# Mutating a minibinder against a DUF402 domain-containing protein

Target, a DUF402 domain-containing protein from a Chloroflexota bacterium: MSEMVIRKLNVAGEETYRWTGRVLTRTGNSVTVEAIFTRAARLELGYITLEQGDRFIEHFFTDRWFNVYEIHAVGTDALRGWYCNITRPAQISATEVIQVDLALDVWVNVDGTSLVLDEDEFAELALSEAERGAAQNAVAELQRLAAERAWPFIRKTFNAKAPLF

Starting binder: NEIMEKLEKTWEALDDESVVVEAKIQQAFKLLKKAKKEGNKEKEKILEKILKMLKAEHEVIDEKMIVVVKKAKEVAEQ

Co-folded model of the target and the binder:
Amino acid sequence: MSEMVIRKLNVAGEETYRWTGRVLTRTGNSVTVEAIFTRAARLELGYITLEQGDRFIEHFFTDRWFNVYEIHAVGTDALRGWYCNITRPAQISATEVIQVDLALDVWVNVDGTSLVLDEDEFAELALSEAERGAAQNAVAELQRLAAERAWPFIRKTFNAKAPLF
Amino acid sequence: NEIMEKLEKTWEALDDESVVVEAKIQQAFKLLKKAKKEGNKEKEKILEKILKMLKAEHEVIDEKMIVVVKKAKEVAEQ
């Protein structure tokens, strides 16, 4: 069972933080890892509250301008929803995922509705016309998948074997 | 087994209830963002109270679900 280091970079190429995840699946153009939220006892985002021990199933893609984090509540394993970062396509090696964050995010609720976050911060980035278009198309694609309840926005059921972190 | 199936159905019913509350939280959050953009301090205060109430309701459901999970793990260990 392998682990990967996930590196988050800003548009200037500076690493803003990193974490590790346990590899669940890998394809030619994606990797999915499991990570446990350990940064704080509680993080209040307004639309969701994260707690230490929350289980993240994180999908990274080399050919899409987003990632998707499926979030399960500690203690219950109930699906909290999906946090999607708009990024440049990930660089995936044997041991690392490198992703450049473009500030724009999409929250997808369990019912398939969504919120677009941090549009003002995204607007201030110095991005090419092509990159802005790709980021905007990524938001539209995520919202379409969510509304259609298409993968990866599929509601999960009871999991008696969920880890207790 | 029949006990586990009942626990699973109880968990799913509580999760359905939680999803309803989560949708209300999302809507209240959208309205709060709008009120902040408009500088409407009165609406901000009201919506913050509504969000706090909804999050407390969500926590009650979560506590009930935790009990169900604990029972399910005890059954699985039998």

All structures and outcomes here are computed predictions, untested by experiment.

## Mutant 1

What happens when the binder's first helix takes glutamate 8 to glutamine and alanine 23 to glycine?

Prediction: The mutant scores level with the starting design, which remains the template. Glu8 rests against the target's Phe158, while Gln8 hydrogen-bonds to the backbone of Phe158 and Ala160, with no net benefit. Position 23 only grazes the target either way.

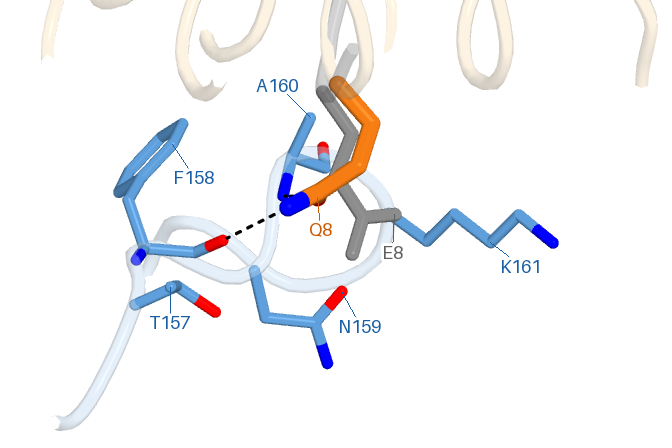
Glutamate 8 to glutamine near the target's Phe158 and Ala160, with the old side chain gray, the new one orange and target residues blue. In every panel, a dashed line is a polar contact in that particular model; the text goes by what most predictions agree on, which may be fewer bonds.

## Mutant 2

How does the binder fare with glutamate 8 to alanine and phenylalanine 29 to leucine?

Prediction: It is predicted to bind far worse. Ala8 still touches the target's Phe158, but Leu29 loses the ring's contacts with Gly46, Tyr47 and Leu115, and the binder shifts. The missing ring is the likelier cause, though neither mutation is tested alone.

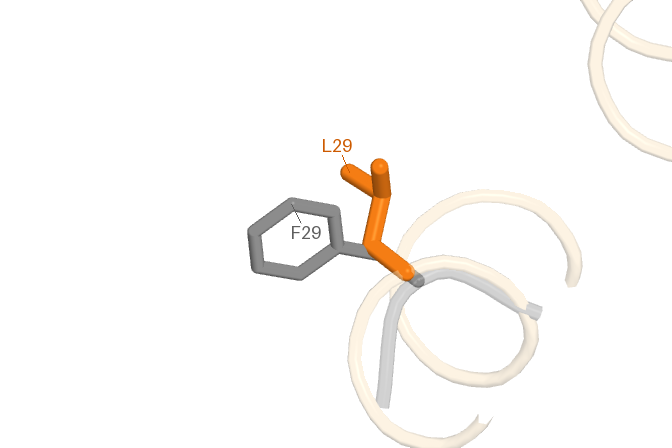
Phenylalanine 29 to leucine, with the old binder overlaid on the new pose and no target residue near enough to draw.

## Mutant 3

What follows from tryptophan 11 to phenylalanine with glutamate 22 to methionine?

Prediction: This mutant scores above the template and replaces it. Trp11 hydrogen-bonds to the backbone of the target's Thr76 and touches Ala78, Thr157 and Phe158; the smaller Phe11 instead nestles against Thr76 and Leu164. Met22 lies along the target's Arg80, which Glu22 only brushes. Either new nonpolar contact could account for the gain.

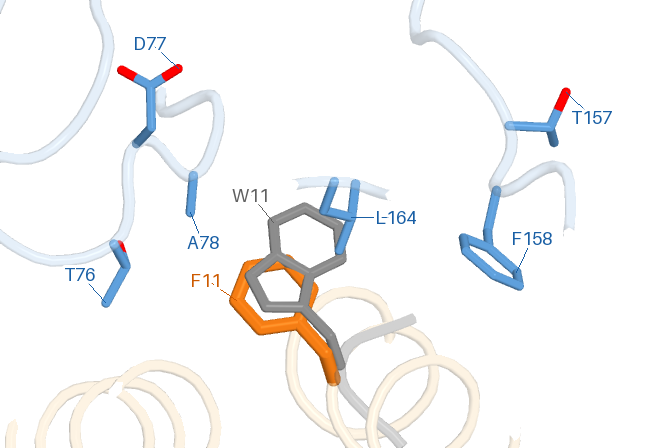
Tryptophan 11 to phenylalanine among the target's Thr76, Ala78, Phe158 and Leu164.

## Mutant 4

Does lysine 33 to arginine, in the first helix, make a difference?

Prediction: The mutant scores about the same, and the template stays. Lys33 hardly meets the target, whereas Arg33 reaches its Leu115 and hydrogen-bonds to the Val116 backbone. These peripheral contacts seem to add little.

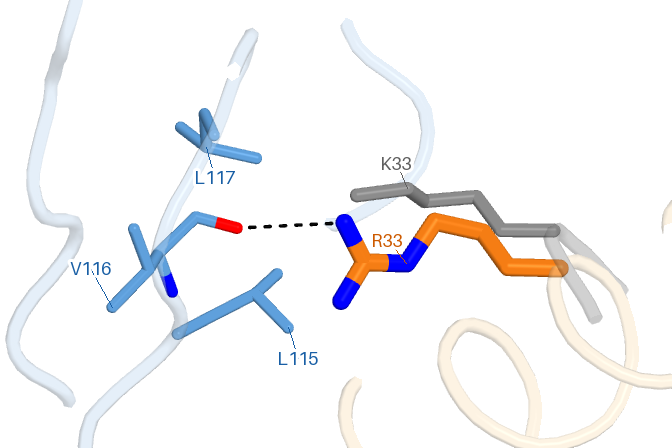
Lysine 33 to arginine beside the target's Leu115, Val116 and Leu117.

## Mutant 5

What does phenylalanine 11 to methionine do?

Prediction: The mutant falls far below the template. Met11 touches the target's Phe158 but gives up Thr76 and Leu164. A flat, rigid ring probably fills the space between these loops better than a flexible chain.

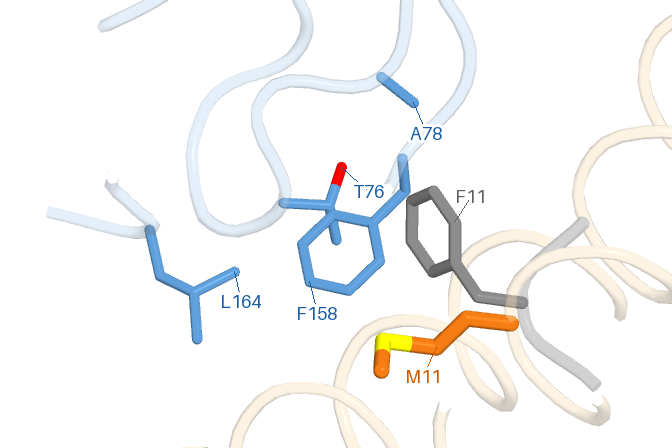
Phenylalanine 11 to methionine near the target's Thr76, Phe158 and Leu164.

## Mutant 6

And lysine 33 to arginine together with lysine 55 to histidine, in the second helix?

Prediction: Far worse binding is predicted. Lys55 forms a salt bridge with the target's Glu44 and a hydrogen bond to the Gly46 backbone. The shorter, mostly uncharged His55 loses both, hydrogen-bonding to Glu44 and Thr49 instead. Since Arg33 alone is neutral, position 55 is probably responsible.

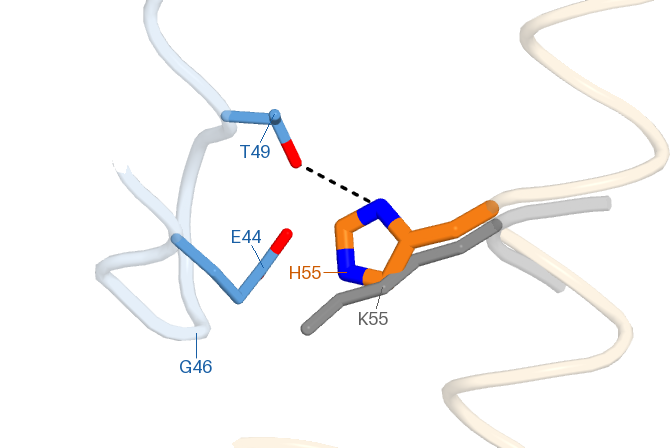
Lysine 55 to histidine beside the target's Glu44, Gly46 and Thr49.

## Mutant 7

What comes of lysine 30 to phenylalanine and histidine 58 to aspartate?

Prediction: The mutant ties with the template, which is kept. Phe30 leans on the target's Leu115 as Lys30 does. Asp58 forms a salt bridge with the target's Arg80 where His58 has no lasting contact, though shedding water from both charges may offset the attraction.

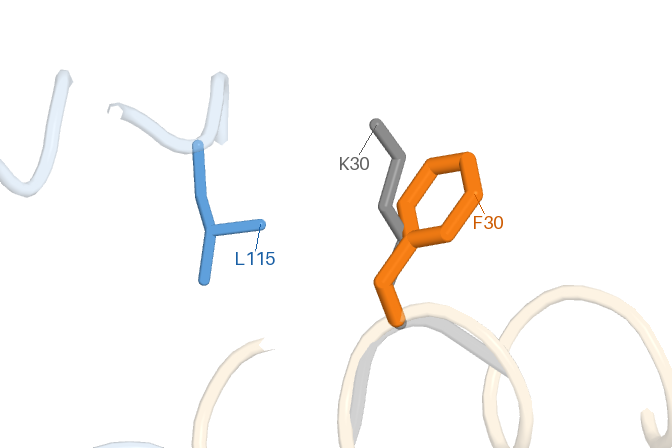
Lysine 30 to phenylalanine next to the target's Leu115.

## Mutant 8

How do glutamine 26 to arginine and lysine 30 to glutamine affect the binder?

Prediction: It is predicted to bind worse. Gln26 touches the target's Trp107 and hydrogen-bonds to Asn109. Arg26 leaves Asn109, bonding to the Tyr47 backbone and lying against Trp107 and Leu115. Gln30 retains the Leu115 contact. A charge may suit this largely nonpolar patch poorly, but the two effects are not separated.

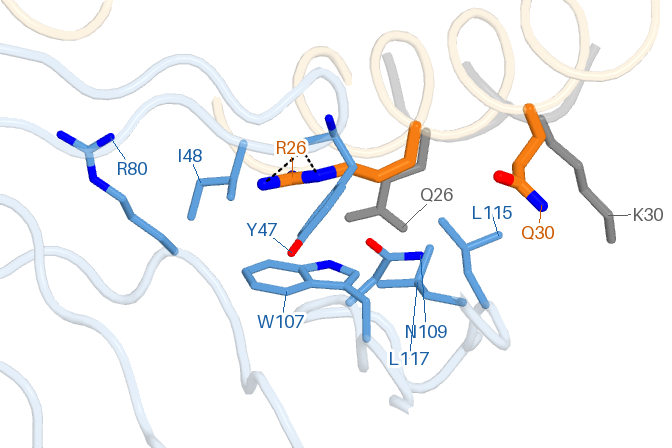
Glutamine 26 to arginine and lysine 30 to glutamine near the target's Tyr47, Trp107, Asn109 and Leu115.

## Mutant 9

What about lysine 55 to arginine and alanine 72 to isoleucine, both in the second helix?

Prediction: Binding is expected to be about equal, so the template stands. Arg55 preserves lysine's bonds to the target's Glu44 and Gly46, suggesting that either long, positive side chain serves. Ile72 adds a contact with the target's Phe158, while the binder's Glu12 loses its own.

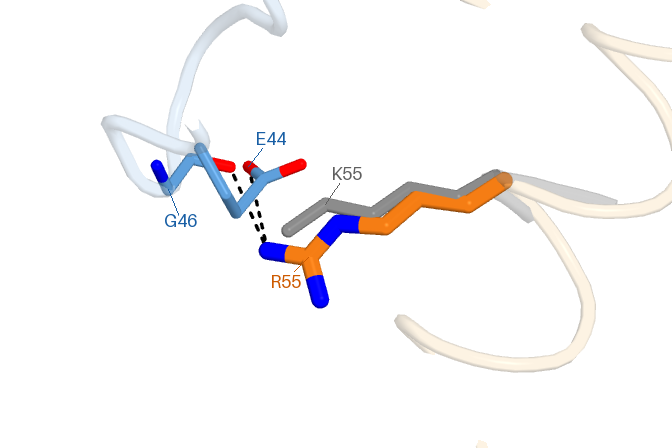
Lysine 55 to arginine beside the target's Glu44 and Gly46.

## Mutant 10

Where do glutamate 12 to leucine and isoleucine 66 to arginine lead?

Prediction: The mutant is predicted to bind better and becomes the template. Both positions keep their partners on the target, Phe158 for 12 and Thr76 for 66. Leucine plausibly suits an aromatic neighbor better than glutamate does, but Arg66 may also contribute. The gain comes despite the binder's Glu59 losing its salt bridge to the target's Arg42.

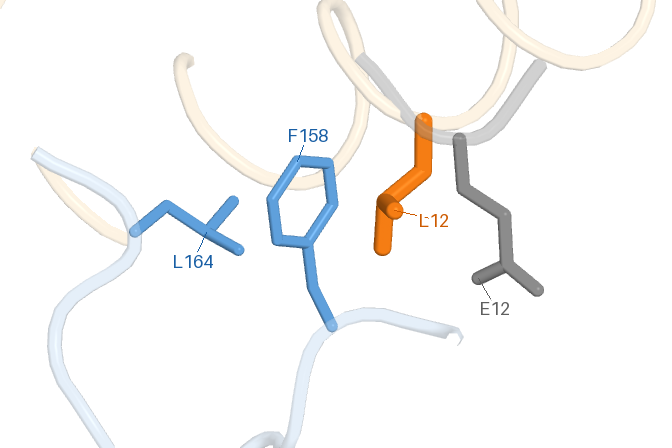
Glutamate 12 to leucine near the target's Phe158 and Leu164.

## Mutant 11

What is the effect of glutamine 26 to leucine?

Prediction: Scoring above the template, this mutant takes its place. Leu26 forfeits the hydrogen bond to the target's Asn109 but fits against Trp107, Asn109, Thr113 and Leu115. Nearby, the binder's Met22 gains a backbone hydrogen bond with Asn109, and Lys30 bonds to the target's Ser114 backbone. These strands appear to favor a nonpolar partner.

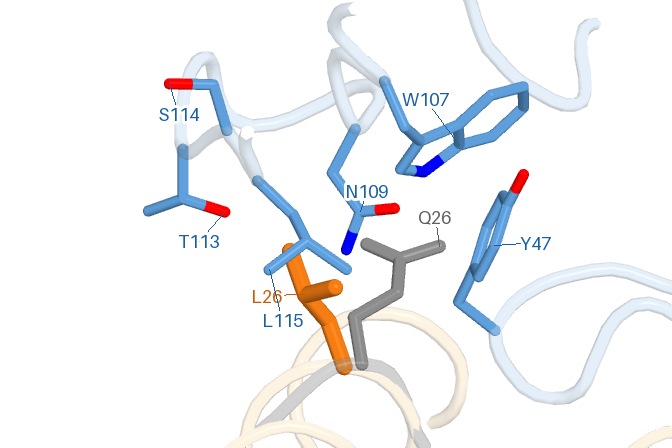
Glutamine 26 to leucine against the target's Trp107, Asn109, Thr113 and Leu115.

## Mutant 12

Do glutamate 8 to arginine and alanine 72 to glutamate change anything?

Prediction: The mutant scores on a par with the template and is not adopted. Glu72 takes over Glu8's hydrogen bond to the backbone of the target's Leu164, while both positions lose touch with Phe165. The target's tail seems to tolerate different arrangements.

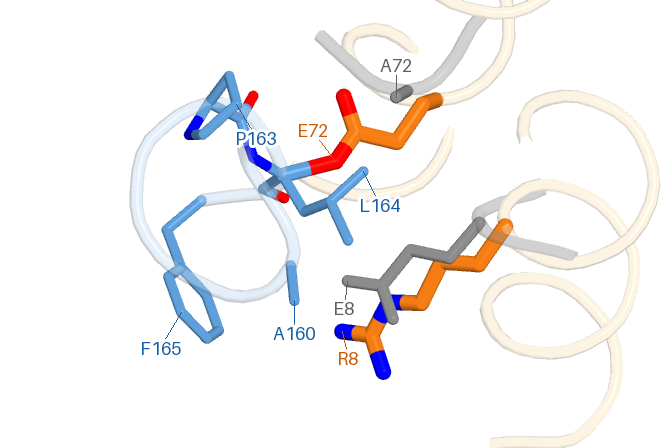
Glutamate 8 to arginine and alanine 72 to glutamate near the target's Leu164 and Phe165.

## Mutant 13

How does leucine 26 to valine compare?

Prediction: It scores much the same, and Leu26 stays. The shorter valine no longer reaches the target's Thr113 but still meets Trp107, Asn109 and Leu115. Nonpolar character may matter more here than exact size.

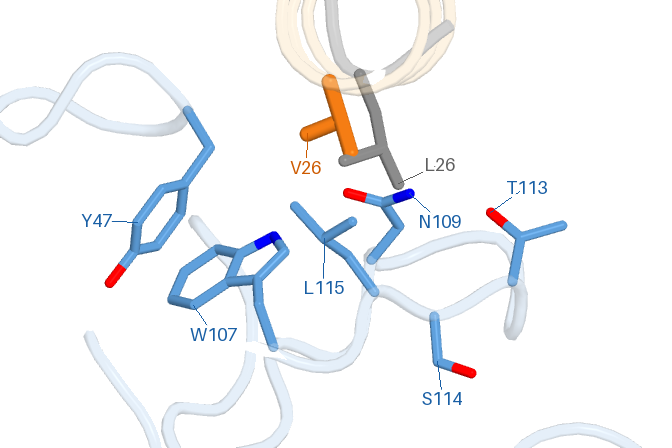
Leucine 26 to valine facing the target's Trp107, Asn109, Thr113 and Leu115.

## Mutant 14

What results from methionine 22 to glutamine?

Prediction: Predicted binding is essentially unchanged, as is the template. Gln22 drops the contact with the target's Arg80 but keeps the backbone hydrogen bond to Asn109. Methionine's side chain therefore looks dispensable in this template.

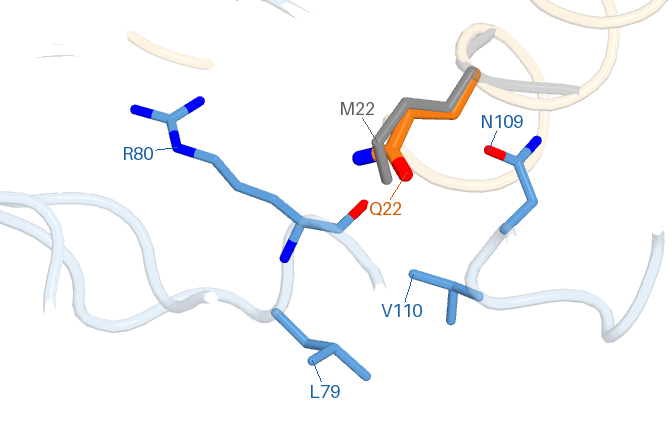
Methionine 22 to glutamine near the target's Arg80 and Asn109.

## Mutant 15

What happens with isoleucine 25 to phenylalanine and alanine 72 to tryptophan?

Prediction: The mutant scores below the template. Phe25 meets the target's Tyr47 as Ile25 does. Trp72 spreads beyond the target's Phe165 to Phe158 and Ala160, while the binder's Met4 loses Phe165 and Glu8 loses Leu164. The large ring may disturb the target's tail, though Phe25 could share the blame.

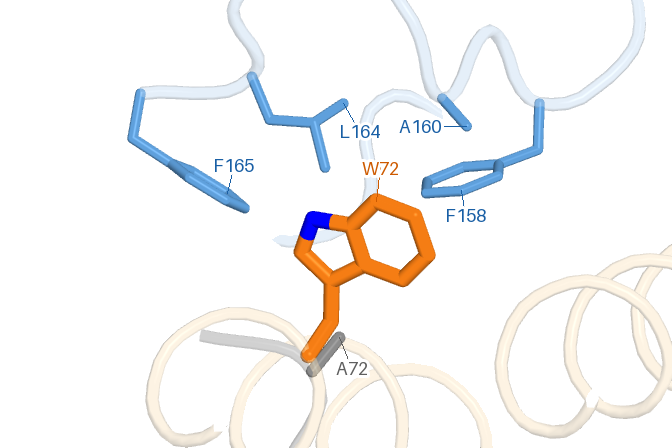
Alanine 72 to tryptophan among the target's Phe158, Ala160, Leu164 and Phe165.

## The final design

Mutant 11 is the best overall. Carrying Phe11, Leu12, Met22, Leu26 and Arg66, it is predicted to bind far better than the starting design, with a confidently modelled interface.

Final binder: NEIMEKLEKTFLALDDESVVVMAKILQAFKLLKKAKKEGNKEKEKILEKILKMLKAEHEVIDEKMRVVVKKAKEVAEQ

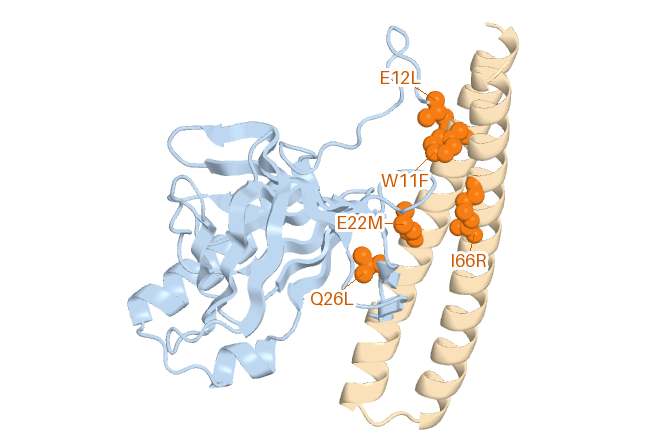
The whole complex, with the target pale blue, the binder pale orange and side chains that differ from the start as orange spheres.

## What this target wants

The predictions favor a first helix with a nonpolar face: phenylalanine at 11 against the target's Thr76 and Leu164, leucine or valine at 26 against Trp107 and Leu115, and probably leucine at 12 against Phe158 and phenylalanine at 29 against Tyr47. In the second helix, they favor lysine or arginine at 55, paired with the target's Glu44. The binder's Asp15 and Asp16 form salt bridges with the target's Arg155, though neither is varied.

Binder positions 22 and 33 tolerate the substitutions tried, and extra polar contacts do not reliably help. The predictions argue against methionine at 11 and histidine at 55. Less certainly, because the mutations come in pairs, they also discourage leucine at 29, arginine at 26, and bulky rings at 25 and 72 together.